# Antibody Fv design against a Longimicrobium XRE-family regulator

The target was a transcriptional regulator with an XRE-family HTH domain, from Longimicrobium.

Target sequence: MARYDPDPPFGAVLRRLRTDRRFTIEEAAQRGGVTANYLGDVERGQRNPTMKVVARILAGLQVSWTQFAELLDNSPEQKAP

Starting Fv, with each chain numbered sequentially: VH: EVQLQQSGPELVRPGASMKISCKASGYSFTLTFDNWVKQSHGKNLEWIGLIVPSLGGASYNQKFKGKATLTVDKSSSTAYMELLSLTSEDSAVYYCARLVRDKKKKVYYLYWGQGTTLTVSS VL: QAVVTQESALTTSPGETVTLTCRSSTGAVADVNYVNWVQEKPDHLFTGLIGGTSNRMPGVPARFSGSLIGDKAALTITGAQTEDEAIYFCALRYGDQLVFGGGTKLTVL

Folding the sequences together gives this model.
């Protein structure tokens, strides 16, 4: 494991959204138009996706933008000033 | 004081496009959902869509897909709505209406711009 | 699509208590709908009153209160004033959607 991004809030929130909907990584990746390896790496914080890729994953999970934003804002890494 | 300032009234020809701006002041470092609303004369308020400035993600009322495009400039706290292929049916007053999260209570307050009158005339 | 329904008009008198209601076609109104109440005064001036069901926005007079009553959201004006004559809208969130009621015209005579 060459590099690990220590603050990947997208990955943890995406994993929570996926598992809450009972999708496997393979199912969620197919629905979002990415590979299972790519999604797995995103969830583990080993890749930083663009917002375009995040949009596809969210659409595949049928997750609203406001729901995603609220979960990110409640993350320990997303503290208010 | 939270304030939303919209760009001024517009008179445009059919087939043109136009962009309305909505600049915010009086809040910072908080989650917002930047909504756009159409009010036609004698009609109820119609939700056009929203954009989440922190992410750039937008969601639209199906009726307005292909008609409206929402964008933000986070550095200036300005949201934009571009309306495409204008017809007389697009003549209305357009509002930005922002759900702004109160940091302490964790509820959303809905703040309104002053409105932008669009007249589409041949 | 969800439909949000309000009384079309109500009449009250100065000093009286009046309650406006807001019903959702999808079921009971709940905290997840983040109920907002908005006042429209002449010359198309929109001012937010209540957010998150019951939280008064800064500067809003204490006579305005919000609540859930049964399966509806409610805006109560305790001791109505003549300046409260306006149109009142409720707005409900459904995911990303913000759905407005048809508005209640409040007359204060």
């Amino acid at each position: 494991m060459a590099r690990y991004d220590p603050d990947p809030p997208f990955g943890a929130v995406l994993r929570r959204l996926r598992t809450d909907r009972r999708f496997t990584i393979e199912e969620a990746a197919q629905r979002g138009g990415v590979t299972a390896n790519y999604l797995g790496d995103v969830e583990r914080g080993q890749r930083n996706p663009t917002m375009k890729v995040v949009a596809r994953i969210l659409a595949g999970l049928q997750v609203s933008w406001t729901q995603f934003a609220e979960l990110l804002d409640n993350s320990p890494e997303q503290k208010a000033p | 004081e939270v304030q939303l300032q919209q760009s001024g009234p517009e008179l445009v020809r059919p087939g043109a496009s136009m962009k309305i701006s909505c600049k915010a002041s009086g809040y910072s470092f908080t989650l917002t959902f930047d909504n756009w609303v159409k009010q036609s004369h004698g009609k109820n308020l119609e939700w056009i869509g929203l954009i989440v400035p922190s992410l750039g993600g937008a969601s639209y009322n199906q009726k307005f897909k292909g008609k409206a495009t929402l964008t933000v400039d986070k550095s200036s706290s300005t949201a934009y709505m571009e309306l495409l292929s204008l017809t007389s049916e697009d003549s209305a007053v357009y509002y930005c209406a922002r759900l702004v999260r109160d940091k302490k209570k964790k509820v959303y307050y809905l703040y309104w711009g002053q409105g932008t009158t669009l007249t589409v005339s041949s | 699509q969800a439909v949000v329904t309000q009384e079309s008009a109500l009449t009250t008198s100065p000093g009286e208590t009046v309650t406006l209601t807001c019903r959702s076609s999808t079921g009971a109104v709940a905290d997840v709908n983040y109920v907002n109440w908005v006042q429209e005064k002449p010359d198309h001036l929109f001012t937010g009153l209540i957010g998150g069901t019951s939280n008064r926005m800064p500067g809003v007079p204490a006579r305005f209160s919000g609540s859930l009553i049964g399966d509806k959201a409610a805006l109560t004006i305790t001791g109505a004033q003549t300046e409260d004559e306006a149109i009142y809208f409720c707005a409900l969130r459904y995911g990303d959607q913000l759905v407005f009621g048809g508005g209640t015209k409040l007359t204060v005579l």

All structures and changes in binding described here were predicted, not measured.

## Heavy-chain loops and the light-chain periphery

Round 1 combined heavy-chain F29W, F33D and L55E, and their predicted effect was to reduce binding greatly relative to the starting design. Leu55 had rested against the target's Trp65, Phe68, Ala69 and Leu72, and Phe33 against its Thr66 and Glu70, while Phe29 had made no stable contact. The variant could not be placed reliably. Putting charge on a hydrophobic patch and an acid beside Glu70 was probably costly, although neither was tested alone.

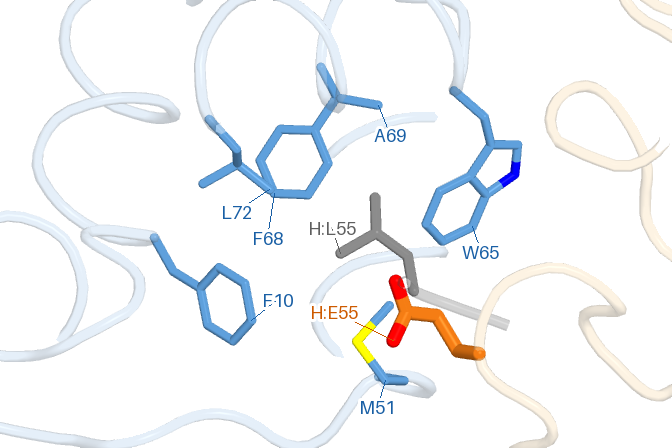
Heavy-chain L55E, with the old side chain in gray, the new one in orange, and target Phe10, Met51, Trp65, Phe68, Ala69 and Leu72 in blue. Dashes in these pictures mark polar contacts in a single prediction; the description keeps to bonds found in a majority of the models.

In round 2, with the starting design still the baseline, light-chain Q97P raised predicted affinity, and this variant became the running best. Neither residue at this CDR-L3 position kept in contact with the target, and heavy-chain Val52 lost its packing against target Trp65, so the contacts did not explain the gain. Proline may have stiffened the loop holding light-chain Gly95 and Asp96, both hydrogen bonded to target Thr66.

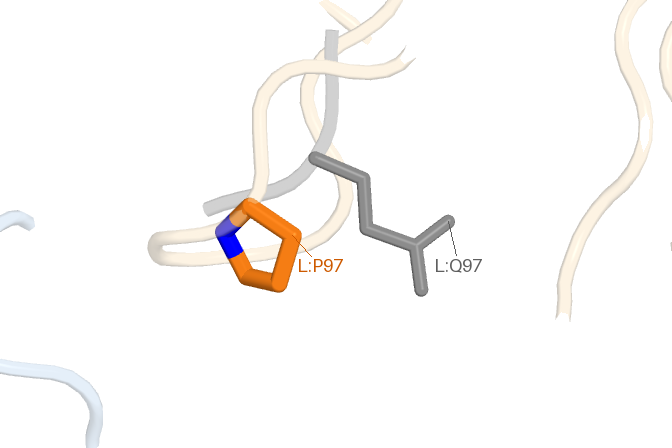
Light-chain Q97P, with no target residue close enough to draw.

With light-chain M57A in round 3, the binder was predicted to hold the target about as firmly as the running best. This CDR-L2 position lay outside the interface with either side chain. Heavy-chain Val52 regained its contact with target Trp65, to no evident benefit, and the mutation was dropped.

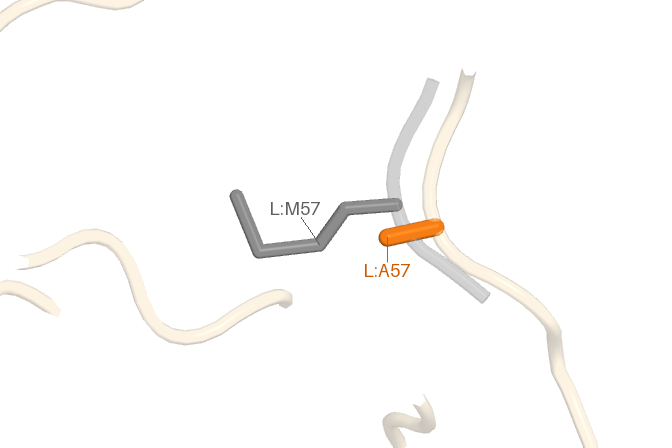
Light-chain M57A, with no target residue nearby.

What light-chain D31T did to predicted binding in round 4 was essentially nothing. Neither aspartate nor threonine engaged the target from this part of CDR-L1, suggesting that the charge mattered little. The running best was unchanged.

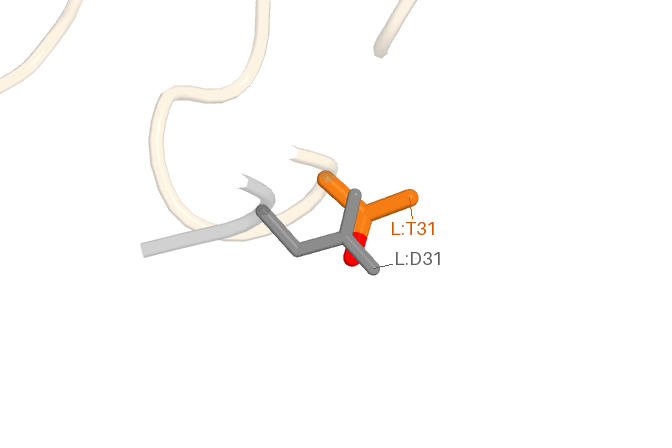
Light-chain D31T, with no target residue in drawing range.

## CDR-H1 and CDR-H2 along the target helix

Round 5 paired heavy-chain G57V with light-chain D31T, which raised computed affinity above the running best. Gly57 in CDR-H2 had only grazed target Trp65, whereas valine settled against the target's Met51 and Trp65. Since D31T alone had been neutral, the gain most likely came from valine covering hydrophobic surface that glycine could not reach. Both mutations were carried forward.

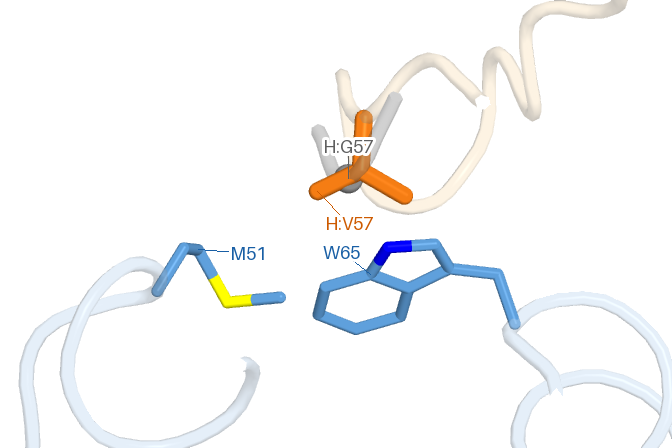
Heavy-chain G57V beside target Met51 and Trp65.

With heavy-chain L31F and light-chain D96N in round 6, the modelled binder held the target far less firmly than the running best. Leu31 had lain against target Ala69, Glu70 and Asp73. Asp96 had touched target Ser64 and Trp65, and hydrogen bonded to the Trp65 and Thr66 backbone and the Thr66 side chain. No dependable complex emerged. Either the added bulk or the lost charge could have been responsible, and both mutations were discarded.

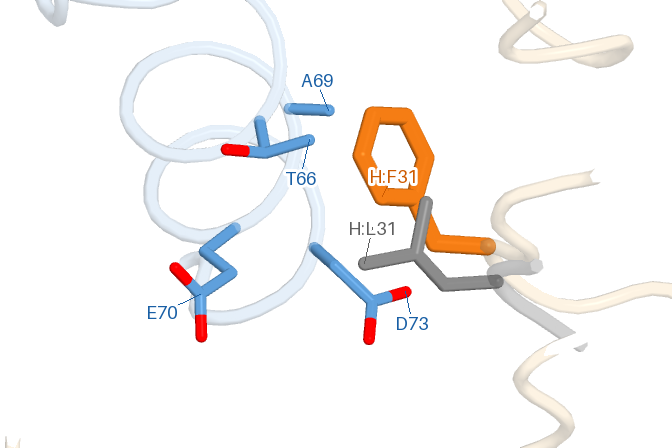
Heavy-chain L31F, laid onto the earlier design's pose, with target Thr66, Ala69, Glu70 and Asp73.

In round 7, the predicted effect of heavy-chain F29S was to reduce binding, so the running best stood. Neither residue made lasting contact with the target, leaving no direct explanation. A phenylalanine here often supports CDR-H1 from beneath, and its removal may have loosened the loop in this design.

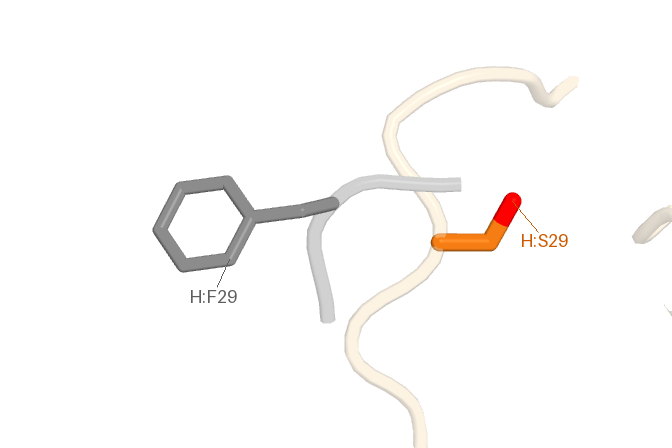
Heavy-chain F29S, with the old binder laid onto the new pose and no target residue nearby.

Against the running best, heavy-chain L31M and L55F in round 8 sharply lowered predicted affinity and were rejected. Leu55 had by then been nestled among target Phe10, Trp65, Phe68 and Ala69, with Leu31 still on target Ala69, Glu70 and Asp73. The variant's binding mode was uncertain. Both replacements were hydrophobic, suggesting that shape also mattered at one or both sites.

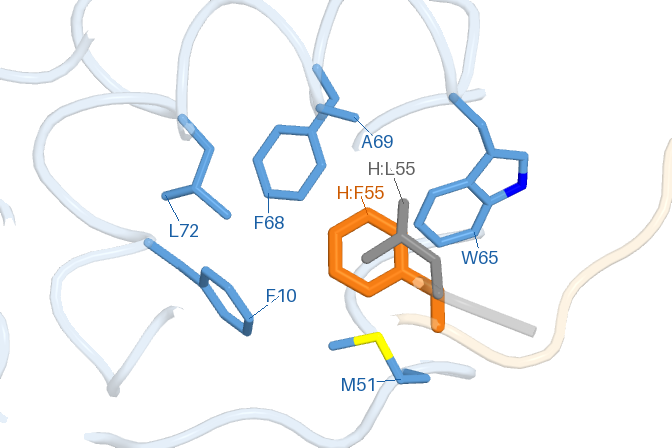
Heavy-chain L55F among target Phe10, Met51, Trp65, Phe68, Ala69 and Leu72.

## CDR-H3 and the patch around target Trp65

With heavy-chain L99R in round 9, the binder was predicted to hold the target far less firmly than the running best. Leu99 in CDR-H3 had made no regular contact, while arginine formed a salt bridge with target Glu70, and light-chain Arg93 gained packing against target Thr66. However, heavy-chain Leu31 came away from Glu70, and Thr66 lost both its packing with heavy-chain Leu50 and its hydrogen bond to the light-chain Gly95 backbone. Fitting in the long, charged side chain apparently cost more than the salt bridge returned, and leucine stayed.

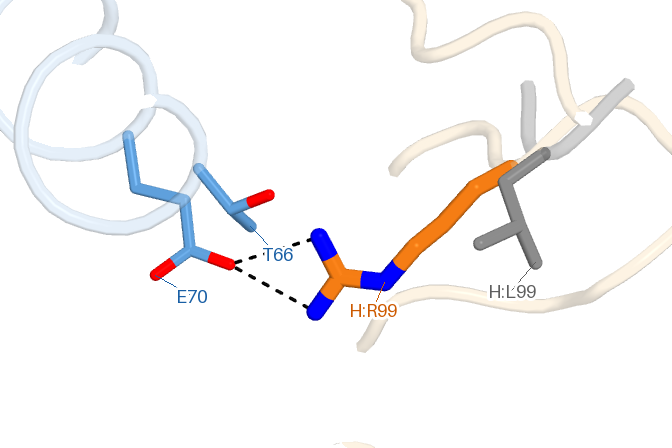
Heavy-chain L99R near target Thr66 and Glu70.

What heavy-chain A58W and K103R did in round 10 was reduce computed binding greatly, leaving the running best in place. Ala58 had just brushed target Trp65, and Lys103 had had no consistent partner. The variant gave no trustworthy structure. Crowding of CDR-H2 by tryptophan seemed a likelier cause than the conservative change in CDR-H3, but the two were not separated.

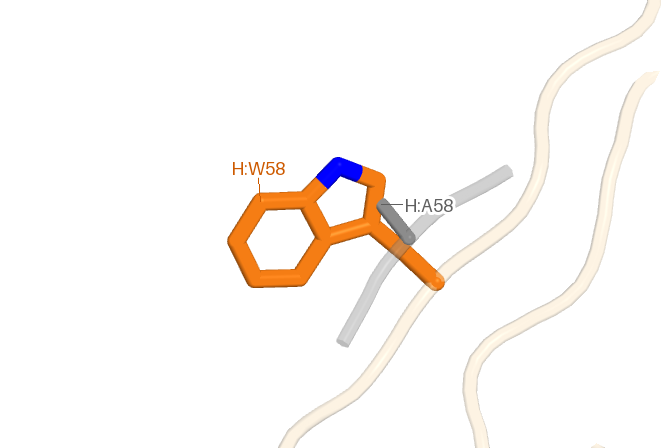
Heavy-chain A58W, with no target residue close enough to show.

In round 11, heavy-chain V57T lowered predicted affinity far below the running best and was not kept. Valine had covered target Met51 and Trp65, whereas the threonine variant could not be positioned with confidence. Threonine has nearly the same shape but trades a methyl for a hydroxyl, so the loss pointed to a need for nonpolar contact here.

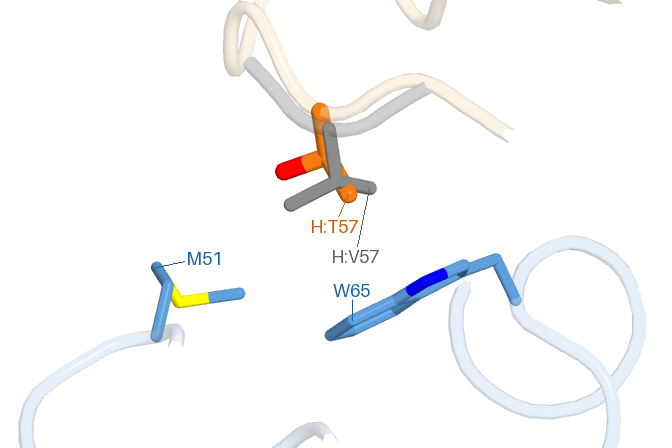
Heavy-chain V57T, laid onto the earlier design's pose, with target Met51 and Trp65.

With heavy-chain L55I and V57I plus light-chain N33L in round 12, the binder's predicted hold was far weaker than that of the running best. Leu55 and Val57 had together covered target Phe10, Met51, Trp65, Phe68 and Ala69, while Asn33 had no stable contact. No reliable arrangement was found. Altered branching or extra bulk may have spoiled a close fit, though the light-chain mutation could also have contributed. None was retained.

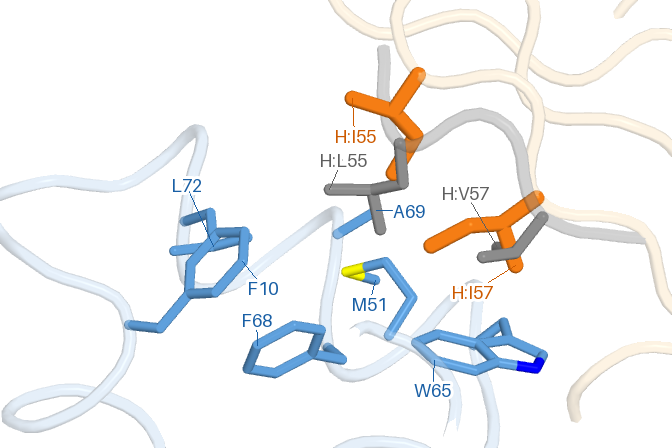
Heavy-chain L55I and V57I, laid onto the earlier design's pose, with target Phe10, Met51, Trp65, Phe68, Ala69 and Leu72.

## CDR-L3 at the start of the target helix

Round 13 introduced heavy-chain L31N and light-chain D96Q, whose predicted effect was to reduce binding greatly relative to the running best. The new contacts could not be established. Asparagine put a polar group where leucine had met target Ala69, Glu70 and Asp73, and glutamine lengthened and neutralized the side chain that had hydrogen bonded to target Trp65 and Thr66. Either could have done the damage, and both were dropped.

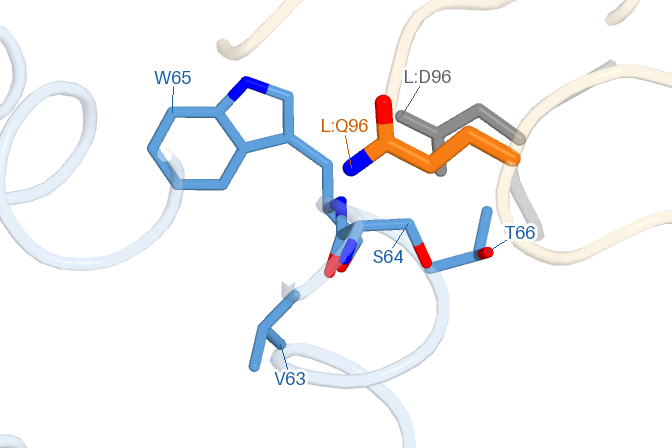
Light-chain D96Q, laid onto the earlier design's pose, with target Val63, Ser64, Trp65 and Thr66.

With the running best as the baseline, light-chain D96N alone in round 14 steeply lowered predicted affinity. Although asparagine matches aspartate in size, no convincing complex formed. Target Trp65 and Thr66 began a helix, where exposed backbone NH groups favor a negatively charged acceptor. Aspartate probably capped that helix end, which would also fit rounds 6 and 13, and it was retained.

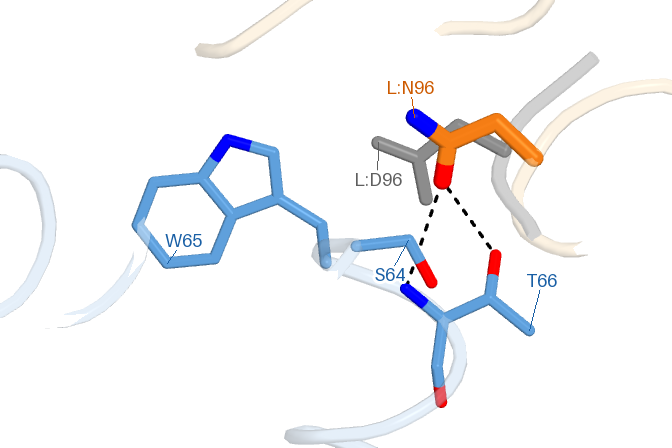
Light-chain D96N beside target Ser64, Trp65 and Thr66.

## The loops surrounding target Thr66 and Glu70

With heavy-chain F33L and light-chain Y34P and R93K in round 15, the modelled binder held the target about as firmly as the running best. Leu33 kept phenylalanine's contact with target Thr66 but not Ala69. Target Glu70 lost its hydrogen bond from light-chain Tyr34 and its salt bridge with Arg93, while Lys93 instead touched and hydrogen bonded to Thr66. Heavy-chain Leu50 left Thr66, and heavy-chain Lys103 engaged target Asp73. Gains and losses may have cancelled, and the mutations were not adopted.

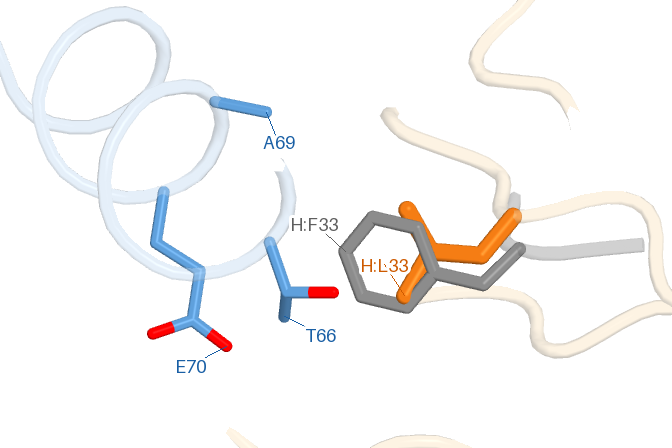
Heavy-chain F33L near target Thr66, Ala69 and Glu70.

What heavy-chain F29S and V52I with light-chain N55Y did in round 16 was improve predicted binding, and all three entered the running best. Val52 had only skimmed target Trp65 and Ala69, but the larger isoleucine pressed against both and against Thr66. Heavy-chain Lys103 gained packing and a hydrogen bond to the backbone of target Asp73, while heavy-chain Leu31 lost contact with target Glu70. The other two mutated positions had no steady contacts before or after. Since F29S alone had been unfavorable, better filling by Ile52 was a plausible explanation, but it was never isolated.

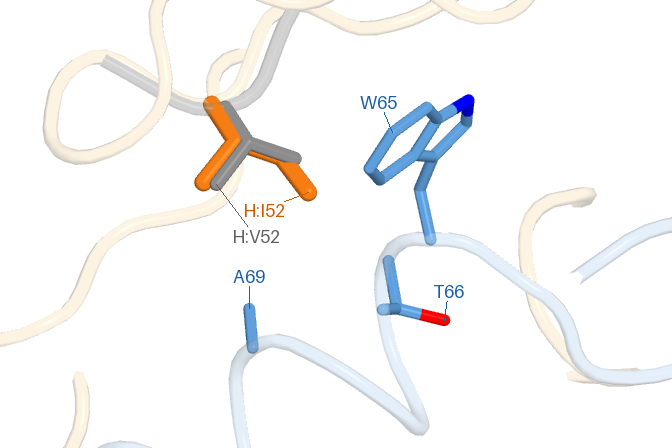
Heavy-chain V52I beside target Trp65, Thr66 and Ala69.

In round 17, heavy-chain T32S and light-chain V32S kept computed affinity near that of the running best and were not carried forward. Neither position, in CDR-H1 and CDR-L1 respectively, engaged the target before or after, which probably explained why smaller side chains were tolerated.

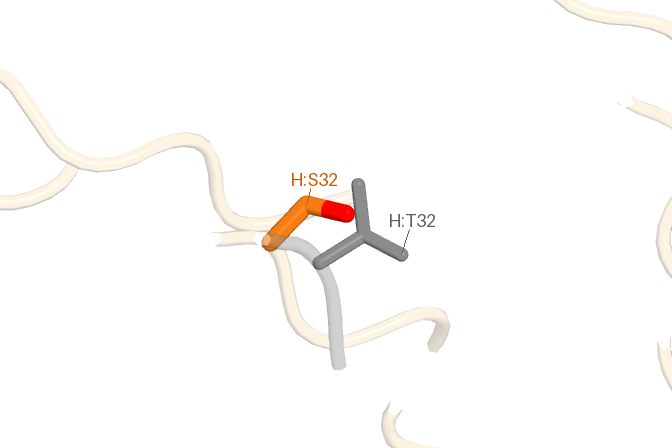
Heavy-chain T32S, with no target residue near enough to draw.

With heavy-chain F33K and light-chain R93K and G95L in round 18, the binder was predicted to hold the target far less firmly, and the running best stood. Phe33 had leaned on target Thr66, the Gly95 backbone had hydrogen bonded to it, and Arg93 had by then only light contact with target Thr66 and Glu70. The variant's placement was unreliable. R93K had been tolerated in another combination, so a buried charge at position 33 or crowding at position 95 seemed the likelier cause.

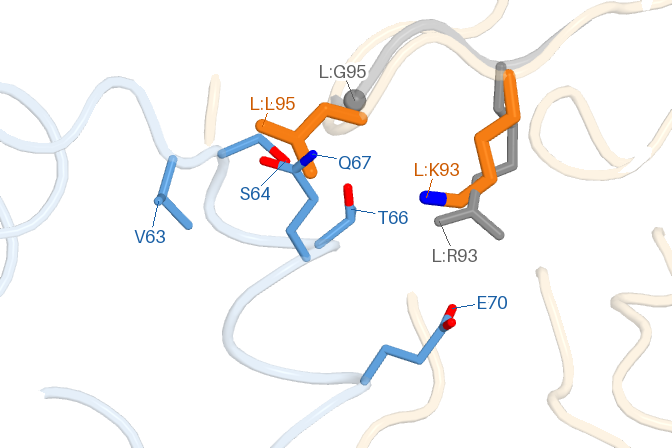
Light-chain G95L and R93K, laid onto the earlier design's pose, with target Val63, Ser64, Thr66, Gln67 and Glu70.

## The whole interface

The best design overall came from round 16 and was predicted to bind far better than the starting Fv, with a confidently modelled interface. It carried heavy-chain F29S, V52I and G57V, and light-chain D31T, N55Y and Q97P.

Final sequence: VH: EVQLQQSGPELVRPGASMKISCKASGYSSTLTFDNWVKQSHGKNLEWIGLIIPSLGVASYNQKFKGKATLTVDKSSSTAYMELLSLTSEDSAVYYCARLVRDKKKKVYYLYWGQGTTLTVSS VL: QAVVTQESALTTSPGETVTLTCRSSTGAVATVNYVNWVQEKPDHLFTGLIGGTSYRMPGVPARFSGSLIGDKAALTITGAQTEDEAIYFCALRYGDPLVFGGGTKLTVL

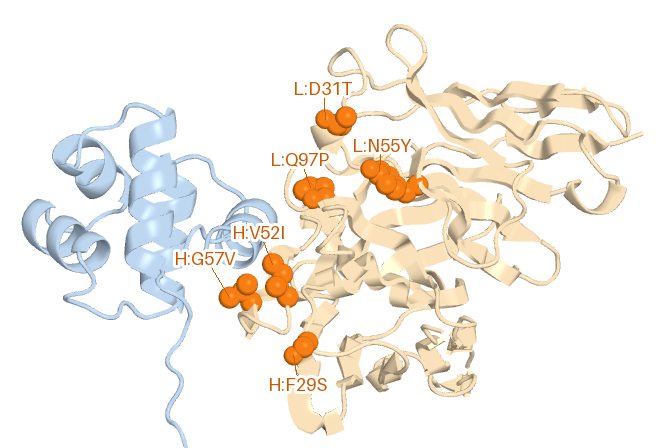
The final complex, with the target in pale blue, the binder in pale orange and the side chains that differ from the start as orange spheres.

The predictions favored closely fitted aliphatic side chains around target Trp65. Heavy-chain Ile52, Leu55 and Val57 surrounded it and together reached target Phe10, Met51, Phe68 and Ala69. They also favored aspartate at light-chain position 96 to meet the start of the target helix, with light-chain Gly95 and heavy-chain Phe33 and Leu50 enclosing target Thr66. Farther along, heavy-chain Leu31 lay on target Ala69 and Asp73, and the acidic surface was met by hydrogen-bond donors and positive charges: heavy-chain Tyr108 and light-chain Tyr34 at Glu70, and heavy-chain Arg101 and Lys103 at Asp73.

The clearest things to avoid, according to the predictions, were a polar side chain at heavy-chain position 57, loss of the charge at light-chain position 96, and arginine at heavy-chain position 99, despite its salt bridge. Replacing heavy-chain Leu31 or Leu55, charging heavy-chain position 33, and enlarging heavy-chain Ala58 or light-chain Gly95 were also disfavored, though these were tested only alongside other mutations.